Sequence variants of a minibinder against fungal trehalose-6-phosphate synthase

The target was trehalose-6-phosphate synthase from fungi, possibly a single domain of it.

Target sequence: MSLVGSQSQQPESGSSTNDDLRLLVVSNRLPVTITKDAEGAYQYKMSSGGLVSALSGLKRMMKFTWIGWPGINIPEEDRALVQKELLEKHSCLPVFIDDEIADMHYNGFSNSILWPLFHYHPGEISFNEEDWGAYQQANTLFAKAITEIVREGDLVWVQDYHLMLLPRLLREEVNNQRESDQPVKNIKIGFFLHTPFPSSEVYR

Starting binder sequence: MKKPQNVKLQVTFLFYDKDGNLVEKEIEYIYYRDDADKQDDGLFRLIRKKLKEGIKKGGNSALIYMEIEDDER

Folding the sequences together gives this model.
């Protein structure tokens, strides 16, 4: 008989590192306000409340990274620095998107996507072509950016009305890269949205 | 040659009344193969339809959960 077998009950070294278990929380905006002071240094102020508060407890239980648009246009020469500081100091990974696309996506969503979802008048949903196009384009840009950074075993958790196409688009982008020389095969993609439903008129 | 896209979206709706009790759970599937752009309108039509139905069944809020996987099984 041997006592060597009892050592195999210890967690394997992989479980102690947790590098294979990464949660990517994706929203349209990062929970950060970024400013550049007069000396050219970037300052970062994390938001409080809302989703940030809800996820604070989870952060103690597992390693996660927030993914989203930083809210301002970061000049290309500064992007590596800003990305490094956001990731290392705030667990945020920026998706750099031109302000025009971000603005069109936000404005088009209100008029063409969100409003039709919650109105109950007879008729079909009608999308303005430019607003719907911007919505699709923004979701596609997110999918491409996330695909460049995902790793095997990642759990991608999308939360935002602005990103309802992203689960499918991201899966399609990842699947297209499975035919490449560096495939990422095992990721899980989910979308979660809790909505207090305001339209009591239909209920009546 | 580009592979066919066999993607399955599972959409789960959980409806809660004003007291937080679960009053309805619904699971719907959308399959994306070669007509992905056409199917995007289908997702929004499904969501609108299900939210309306859930309110009529006593729902006051909804949790919408989507899982996406290859269309294998």
């Amino acid at each position: 008989m041997s006592l060597v077998g009892s050592q195999s009950q210890q967690p394997e070294s992989g479980s102690s590192t947790n590098d294979d278990l990464r949660l990517l929380v994706v929203s349209n905006r990062l929970p950060v306000t970024i400013t550049k002071d007069a000396e050219g240094a970037y300052q970062y102020k994390m938001s409080s409340g809302g989703l940030v508060s809800a996820l604070s407890g989870l952060k103690r239980m597992m390693k996660f990274t927030w993914i989203g648009w930083p809210g301002i246009n970061i000049p290309e020469e500064d992007r590596a620095l800003v990305q490094k500081e956001l990731l290392e100091k705030h667990s945020c990974l920026p998706v750099f998107i031109d302000d025009e696309i971000a603005d069109m996506h936000y404005n088009g969503f209100s008029n063409s996507i969100l409003w039709p979802l919650f109105h109950y008048h007879p008729g079909e949903i009608s999308f303005n072509e430019e607003d719907w196009g911007a919505y699709q384009q923004a979701n596609t840009l997110f999918a491409k950016a996330i695909t460049e950074i995902v790793r095997e075993g990642d759990l991608v958790w999308v939360q935002d009305y602005h990103l309802m196409l992203l689960p499918r688009l991201l899966r399609e982008e990842v699947n297209n890269q499975r035919e490449s020389d560096q495939p990422v095969k095992n990721i899980k993609i989910g979308f979660f949205l809790h909505t207090p439903f305001p339209s009591s008129e239909v209920y009546r | 040659m580009k592979k066919p896209q066999n993607v399955k979206l599972q959409v789960t709706f959980l409806f809660y009344d004003k007291d937080g009790n679960l009053v309805e759970k619904e699971i719907e599937y959308i399959y994306y193969r070669d007509d992905a752009d056409k199917q995007d309108d289908g997702l929004f039509r499904l969501i609108r339809k299900k939210l309306k139905e859930g309110i009529k069944k006593g729902g006051n809020s909804a949790l919408i959960y989507m899982e996406i996987e290859d269309d294998e099984r």

All structures and binding outcomes described here were predicted, and none rests on an experimental measurement.

In step 1, the change R45E lowered predicted affinity. Arg45, on the binder's helix, had only grazed target Ile125, yet with glutamate there the binder could not be placed reliably on the target. So light a contact did not explain the loss, although the reversal of charge may have contributed. The starting design remained the parent.

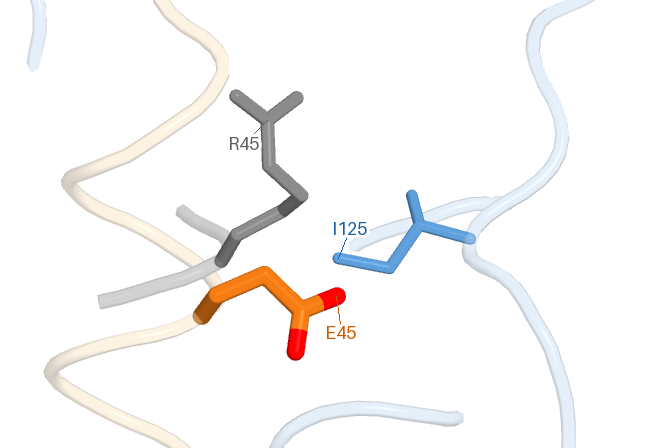
R45E beside target Ile125, with the old side chain in gray, the new one in orange and the target in blue. Only one of the repeated predictions is pictured each time, with dashes for its possible hydrogen bonds; the text goes by what most predictions agree on, which may be fewer bonds.

Step 2 combined L63T + Y65L, and predicted affinity was much higher. Both positions lay on the binder's third strand, which paired with a target strand through backbone hydrogen bonds. Leu63 had rested against target Phe192 and His194, whereas Thr63 kept the Phe192 contact and hydrogen-bonded to the histidine. Tyr65 had hardly reached target Phe191, while Leu65 packed against Phe192. A hydroxyl beside the histidine and an aliphatic group on the aromatic ring plausibly suited this surface, but neither change was tested alone. Other contacts shifted too: binder Tyr16, Arg48 and Leu51 gained packing against target His194, Leu117 and Phe118, respectively, and binder Asp70 lost a salt bridge to target Arg178. This variant became the parent.

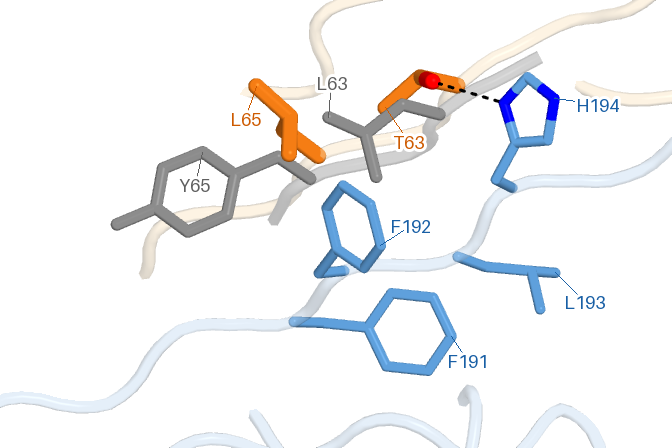
L63T + Y65L with target Phe191, Phe192, Leu193 and His194.

F15S + S61Y, in step 3, gave much lower predicted affinity. Phe15 on the binder's first strand had lain against target Phe197, and Ser61 on the third strand had lightly touched the target from His194 to Phe197. No dependable model of the new complex emerged. Removing an aromatic partner of Phe197, crowding the paired strands with tyrosine, or both could have been responsible.

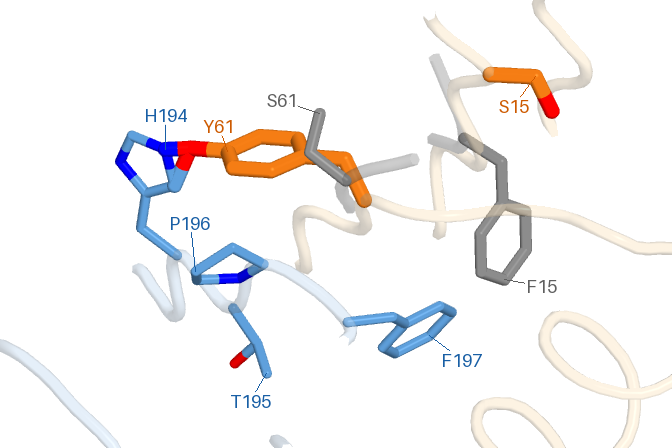
F15S + S61Y near target His194, Thr195, Pro196 and Phe197.

Step 4 introduced L43P + N60E, and predicted affinity fell sharply. Binder Leu43 had made marginal contact with target Met164, and Pro43 made no stable contact. On the third strand, Glu60 preserved the backbone hydrogen bond from Asn60 to target Phe197 and added a salt bridge to target Arg204. Proline lacks an amide hydrogen and may have distorted the binder's helix, whose Ile55 lost contact with target Tyr120, but a cost from replacing Asn60 could not be excluded.

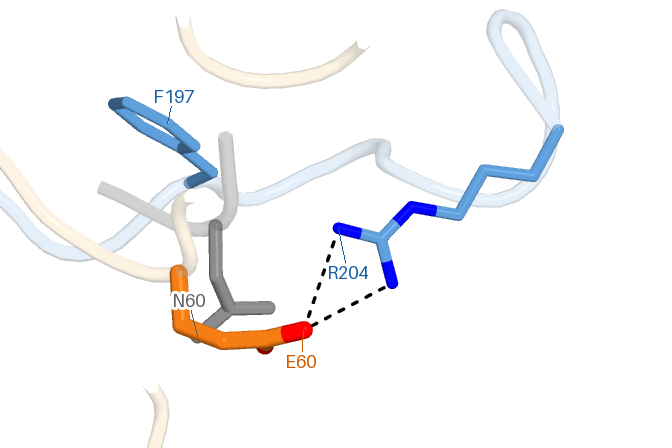
N60E with target Phe197 and Arg204.

With Q5S + M66N in step 5, predicted affinity was far lower than the parent's. Gln5, in a binder loop, had hydrogen-bonded to target Asn176. Met66, on the third strand, had packed against target Met164 and Phe191 while pairing with the Phe191 backbone. The variant's binding mode was uncertain. Serine may have been too short to reach its partner, and asparagine too polar for the hydrophobic patch, though their effects were not separated.

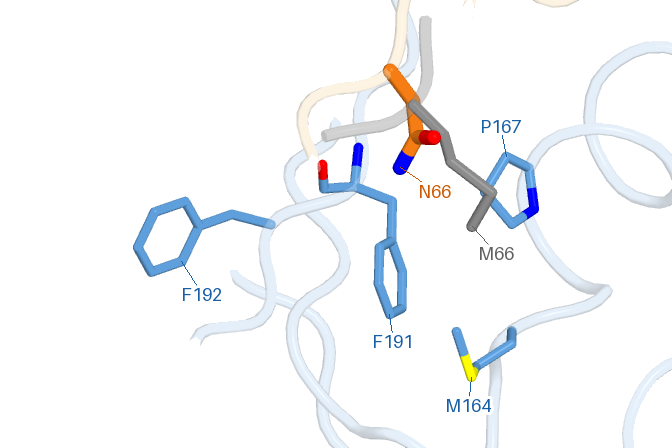
M66N overlaid on the parent's pose, with target Met164, Pro167, Phe191 and Phe192.

The change in step 6, R48F, resulted in lower predicted affinity. Arg48 on the binder's helix had contacted target Leu117, and Phe48 reached both Leu117 and Phe118. Binder Ile64 also gained packing against target Leu193, and the salt bridge from binder Asp70 to target Arg178 returned. These added contacts did not account for the decline. One possibility was that a flexible side chain with a charged tip suited the site better than a rigid ring.

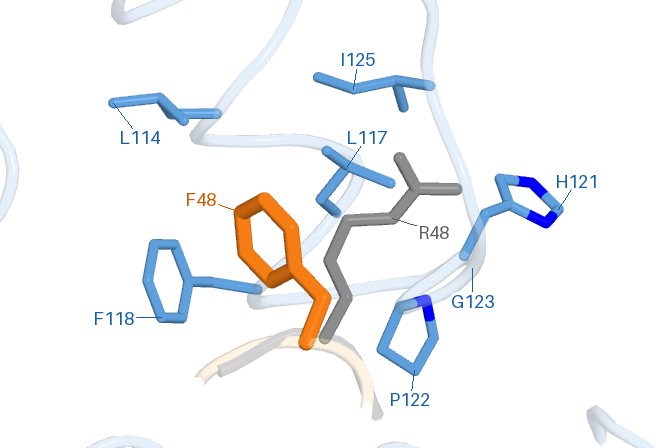
R48F among target residues including Leu117, Phe118, His121 and Ile125.

Step 7 paired L51F + N60A and greatly reduced predicted affinity. In the parent, Leu51 on the binder's helix had nestled against target Phe118 and Phe197, and binder Asn60 had paired with the Phe197 backbone. The variant could not be positioned with confidence. Phenylalanine may have fitted poorly against the target's rings, or alanine may have altered the local strand conformation.

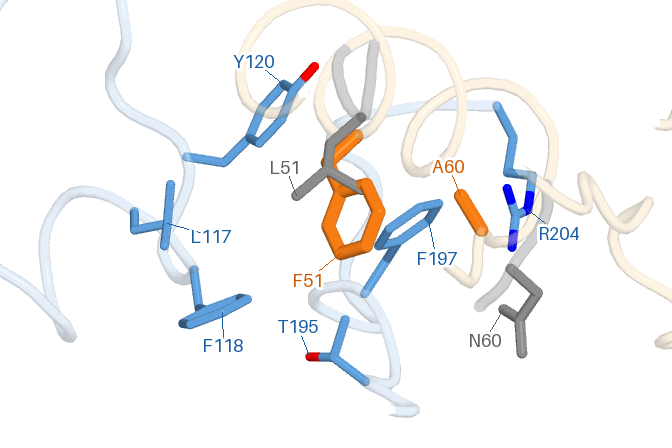
L51F + N60A overlaid on the parent's pose, with target residues including Phe118, Thr195, Phe197 and Arg204.

In step 8, D70N left predicted affinity about the same. Asp70, on the binder's third strand, had only brushed target Arg171 and Asn175. Asn70 formed a hydrogen bond to Asn175, while the one between binder Gln5 and target Asn176 disappeared. The exchange may have balanced out, and the negative charge appeared dispensable. The change was not carried forward.

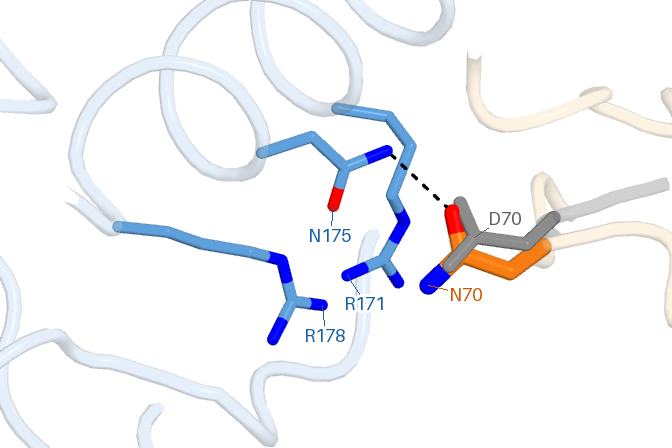
D70N with target Arg171, Asn175 and Arg178.

Step 9 tested K2E + F15L, with essentially unchanged predicted affinity. Neither lysine nor glutamate at binder loop position 2 contacted the target consistently. Leu15 packed against target Phe197 as Phe15 had, and binder Asp70 regained its salt bridge to target Arg178. This suggested that a hydrophobic side chain could serve at position 15 without being aromatic. The parent was retained.

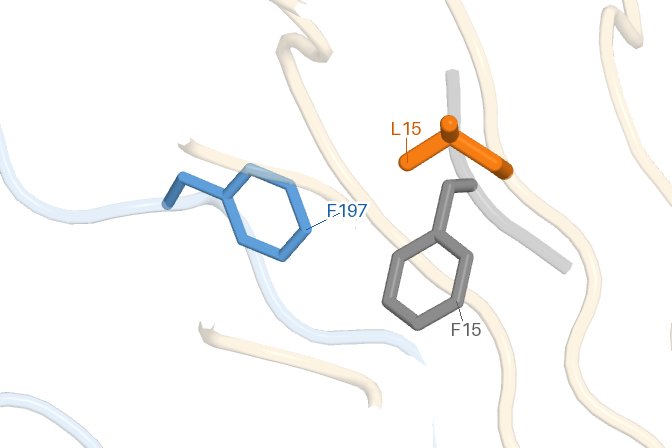
F15L beside target Phe197.

After Y32W + D40S in step 10, predicted affinity was much lower. Tyr32 on the binder's second strand had leaned against target Arg168. Asp40 on the helix had formed a salt bridge with the same arginine and contacted target Trp132 and Leu165. The resulting complex was too uncertain to assign contacts. Serine could not supply the charge for that bridge, a plausible cause, but the bulkier tryptophan might also have interfered.

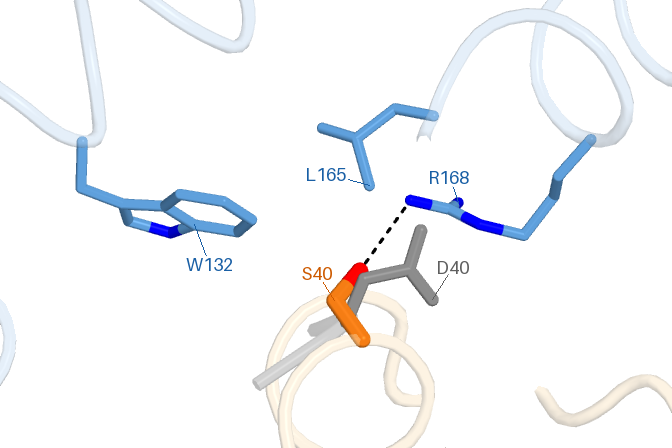
D40S with target Trp132, Leu165 and Arg168.

I64V, the change in step 11, lowered predicted affinity. Both isoleucine and valine at this position of the binder's third strand made a backbone hydrogen bond with target Leu193, so the contacts offered no explanation. Valine generally suits strands, but being one carbon smaller it may have filled the surrounding space less well.

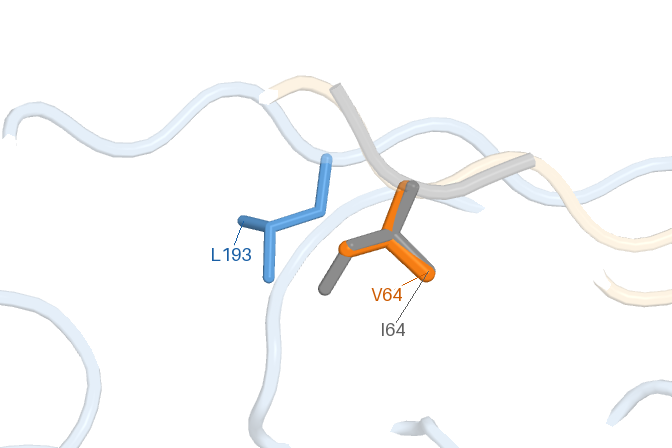
I64V beside target Leu193.

Step 12 made the single change N60F, and predicted affinity dropped steeply. Binder Asn60 had been joined to target Phe197 through the backbone, whereas the Phe60 variant had no well-defined placement. Phenylalanine can in principle make the same bond, so the effect may have been indirect, perhaps reflecting a local conformation that asparagine adopted more readily.

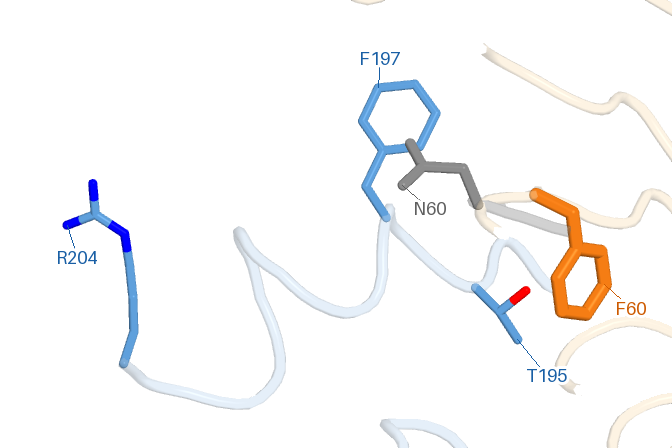
N60F with target Thr195, Phe197 and Arg204.

In step 13, G58W + N60W yielded lower predicted affinity. Binder loop position 58 had no persistent target contact as either glycine or tryptophan. Trp60 kept the backbone bond to target Phe197, and binder Asp37 gained a hydrogen bond to target Gln136, leaving the decline unexplained by contacts. It was milder than with N60F despite the larger ring, which argued against a simple size limit, although the accompanying change clouded the comparison.

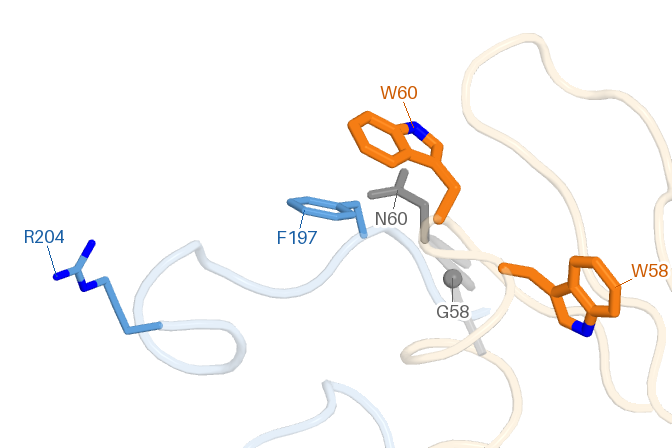
G58W + N60W with target Phe197 and Arg204.

With M66E in step 14, predicted affinity was far lower. Binder Met66 had lain against target Met164 and Phe191, and no reliable arrangement was found for the glutamate variant. Burying a carboxylate against these nonpolar side chains would probably be costly. This single change agreed with step 5 in suggesting that position 66 needed a hydrophobic residue.

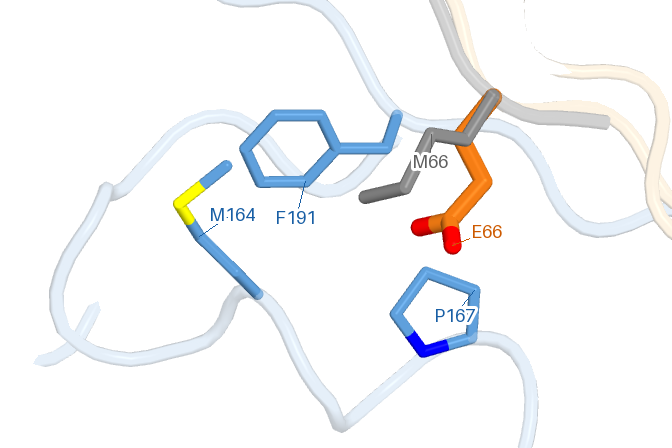
M66E overlaid on the parent's pose, with target Met164, Pro167 and Phe191.

Step 15 introduced K52L, which made no appreciable difference to predicted affinity. Lysine and leucine at this position on the binder's helix both rested against target Tyr120, although binder Ile55 lost its contact with that ring in the variant. The lysine probably contributed through its aliphatic stem, which leucine could mimic. The change was not kept.

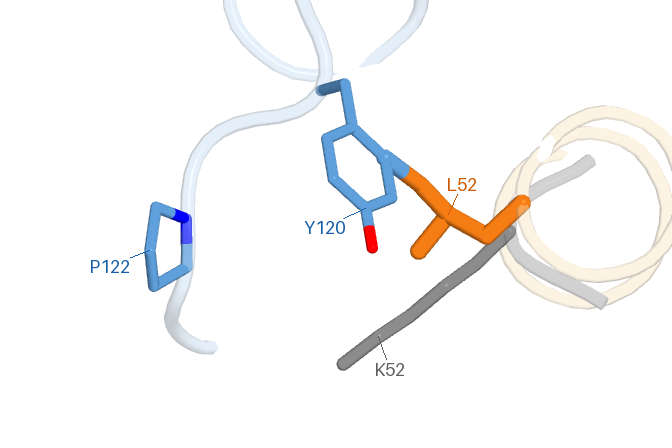
K52L with target Tyr120 and Pro122.

In step 16, V7L gave much higher predicted affinity. Val7, on the binder's first strand, had only skimmed target Arg168, Arg171 and Glu172 in the parent. Leu7 packed against Arg171 and Glu172, and a hydrogen bond appeared between binder Asp37 and target Gln136. The longer side chain probably closed a gap to the target helix, where the stems of charged residues offered nonpolar surface. The change was retained.

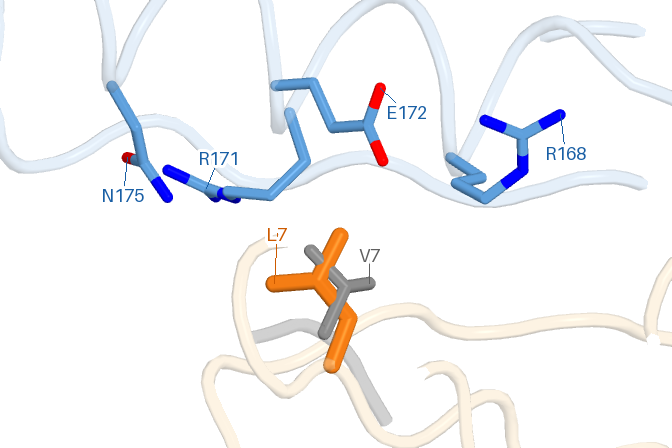
V7L with target Arg168, Arg171, Glu172 and Asn175.

The best design overall carried V7L + L63T + Y65L. Its predicted affinity was much higher than that of the starting design, and its interface was modelled with confidence.

Final binder sequence: MKKPQNLKLQVTFLFYDKDGNLVEKEIEYIYYRDDADKQDDGLFRLIRKKLKEGIKKGGNSATILMEIEDDER

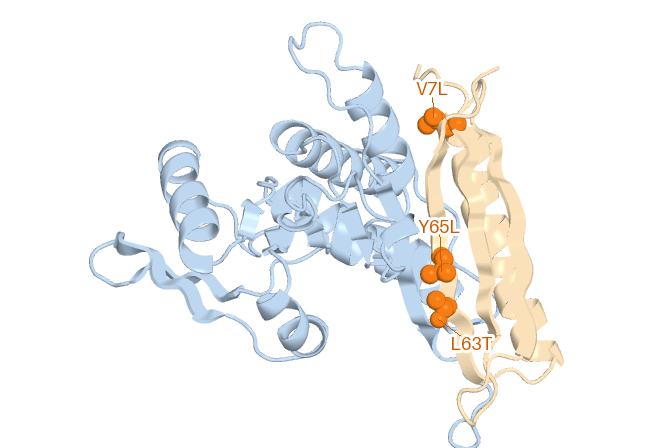
The final complex, with the target in pale blue, the binder in pale orange and the side chains of V7L + L63T + Y65L as orange spheres.

Taken together, the predictions favored a binder that paired its third strand with the target's, using the backbone of binder residues 60, 62, 64 and 66 against target Phe197, Thr195, Leu193 and Phe191. Along this strand they favored Thr63 and Leu65 as a pair, presenting a hydroxyl to target His194 and an aliphatic group to target Phe192, together with isoleucine over valine at 64 and hydrophobic methionine at 66. On the first strand, they preferred leucine to valine at position 7, where it reached target Arg171 and Glu172.

In the modelled complex, the binder's helix supplied a hydrophobic face of Phe44, Ile47, Leu51 and Ile55, covering target residues that included Trp132, Met164, Leu117, Phe118 and Phe197. Acidic Asp40 and aromatic Tyr32 of the binder engaged target Arg168. There was latitude for phenylalanine or leucine at binder position 15, lysine or leucine at 52, and aspartate or asparagine at 70. The predictions disfavored glutamate at 45 or 66, phenylalanine at 48, and every tested variant lacking Asn60. They also weighed against proline at 43, serine at 5, 15 or 40, and larger aromatic residues at 32, 51 or 61, though that evidence came only from paired changes.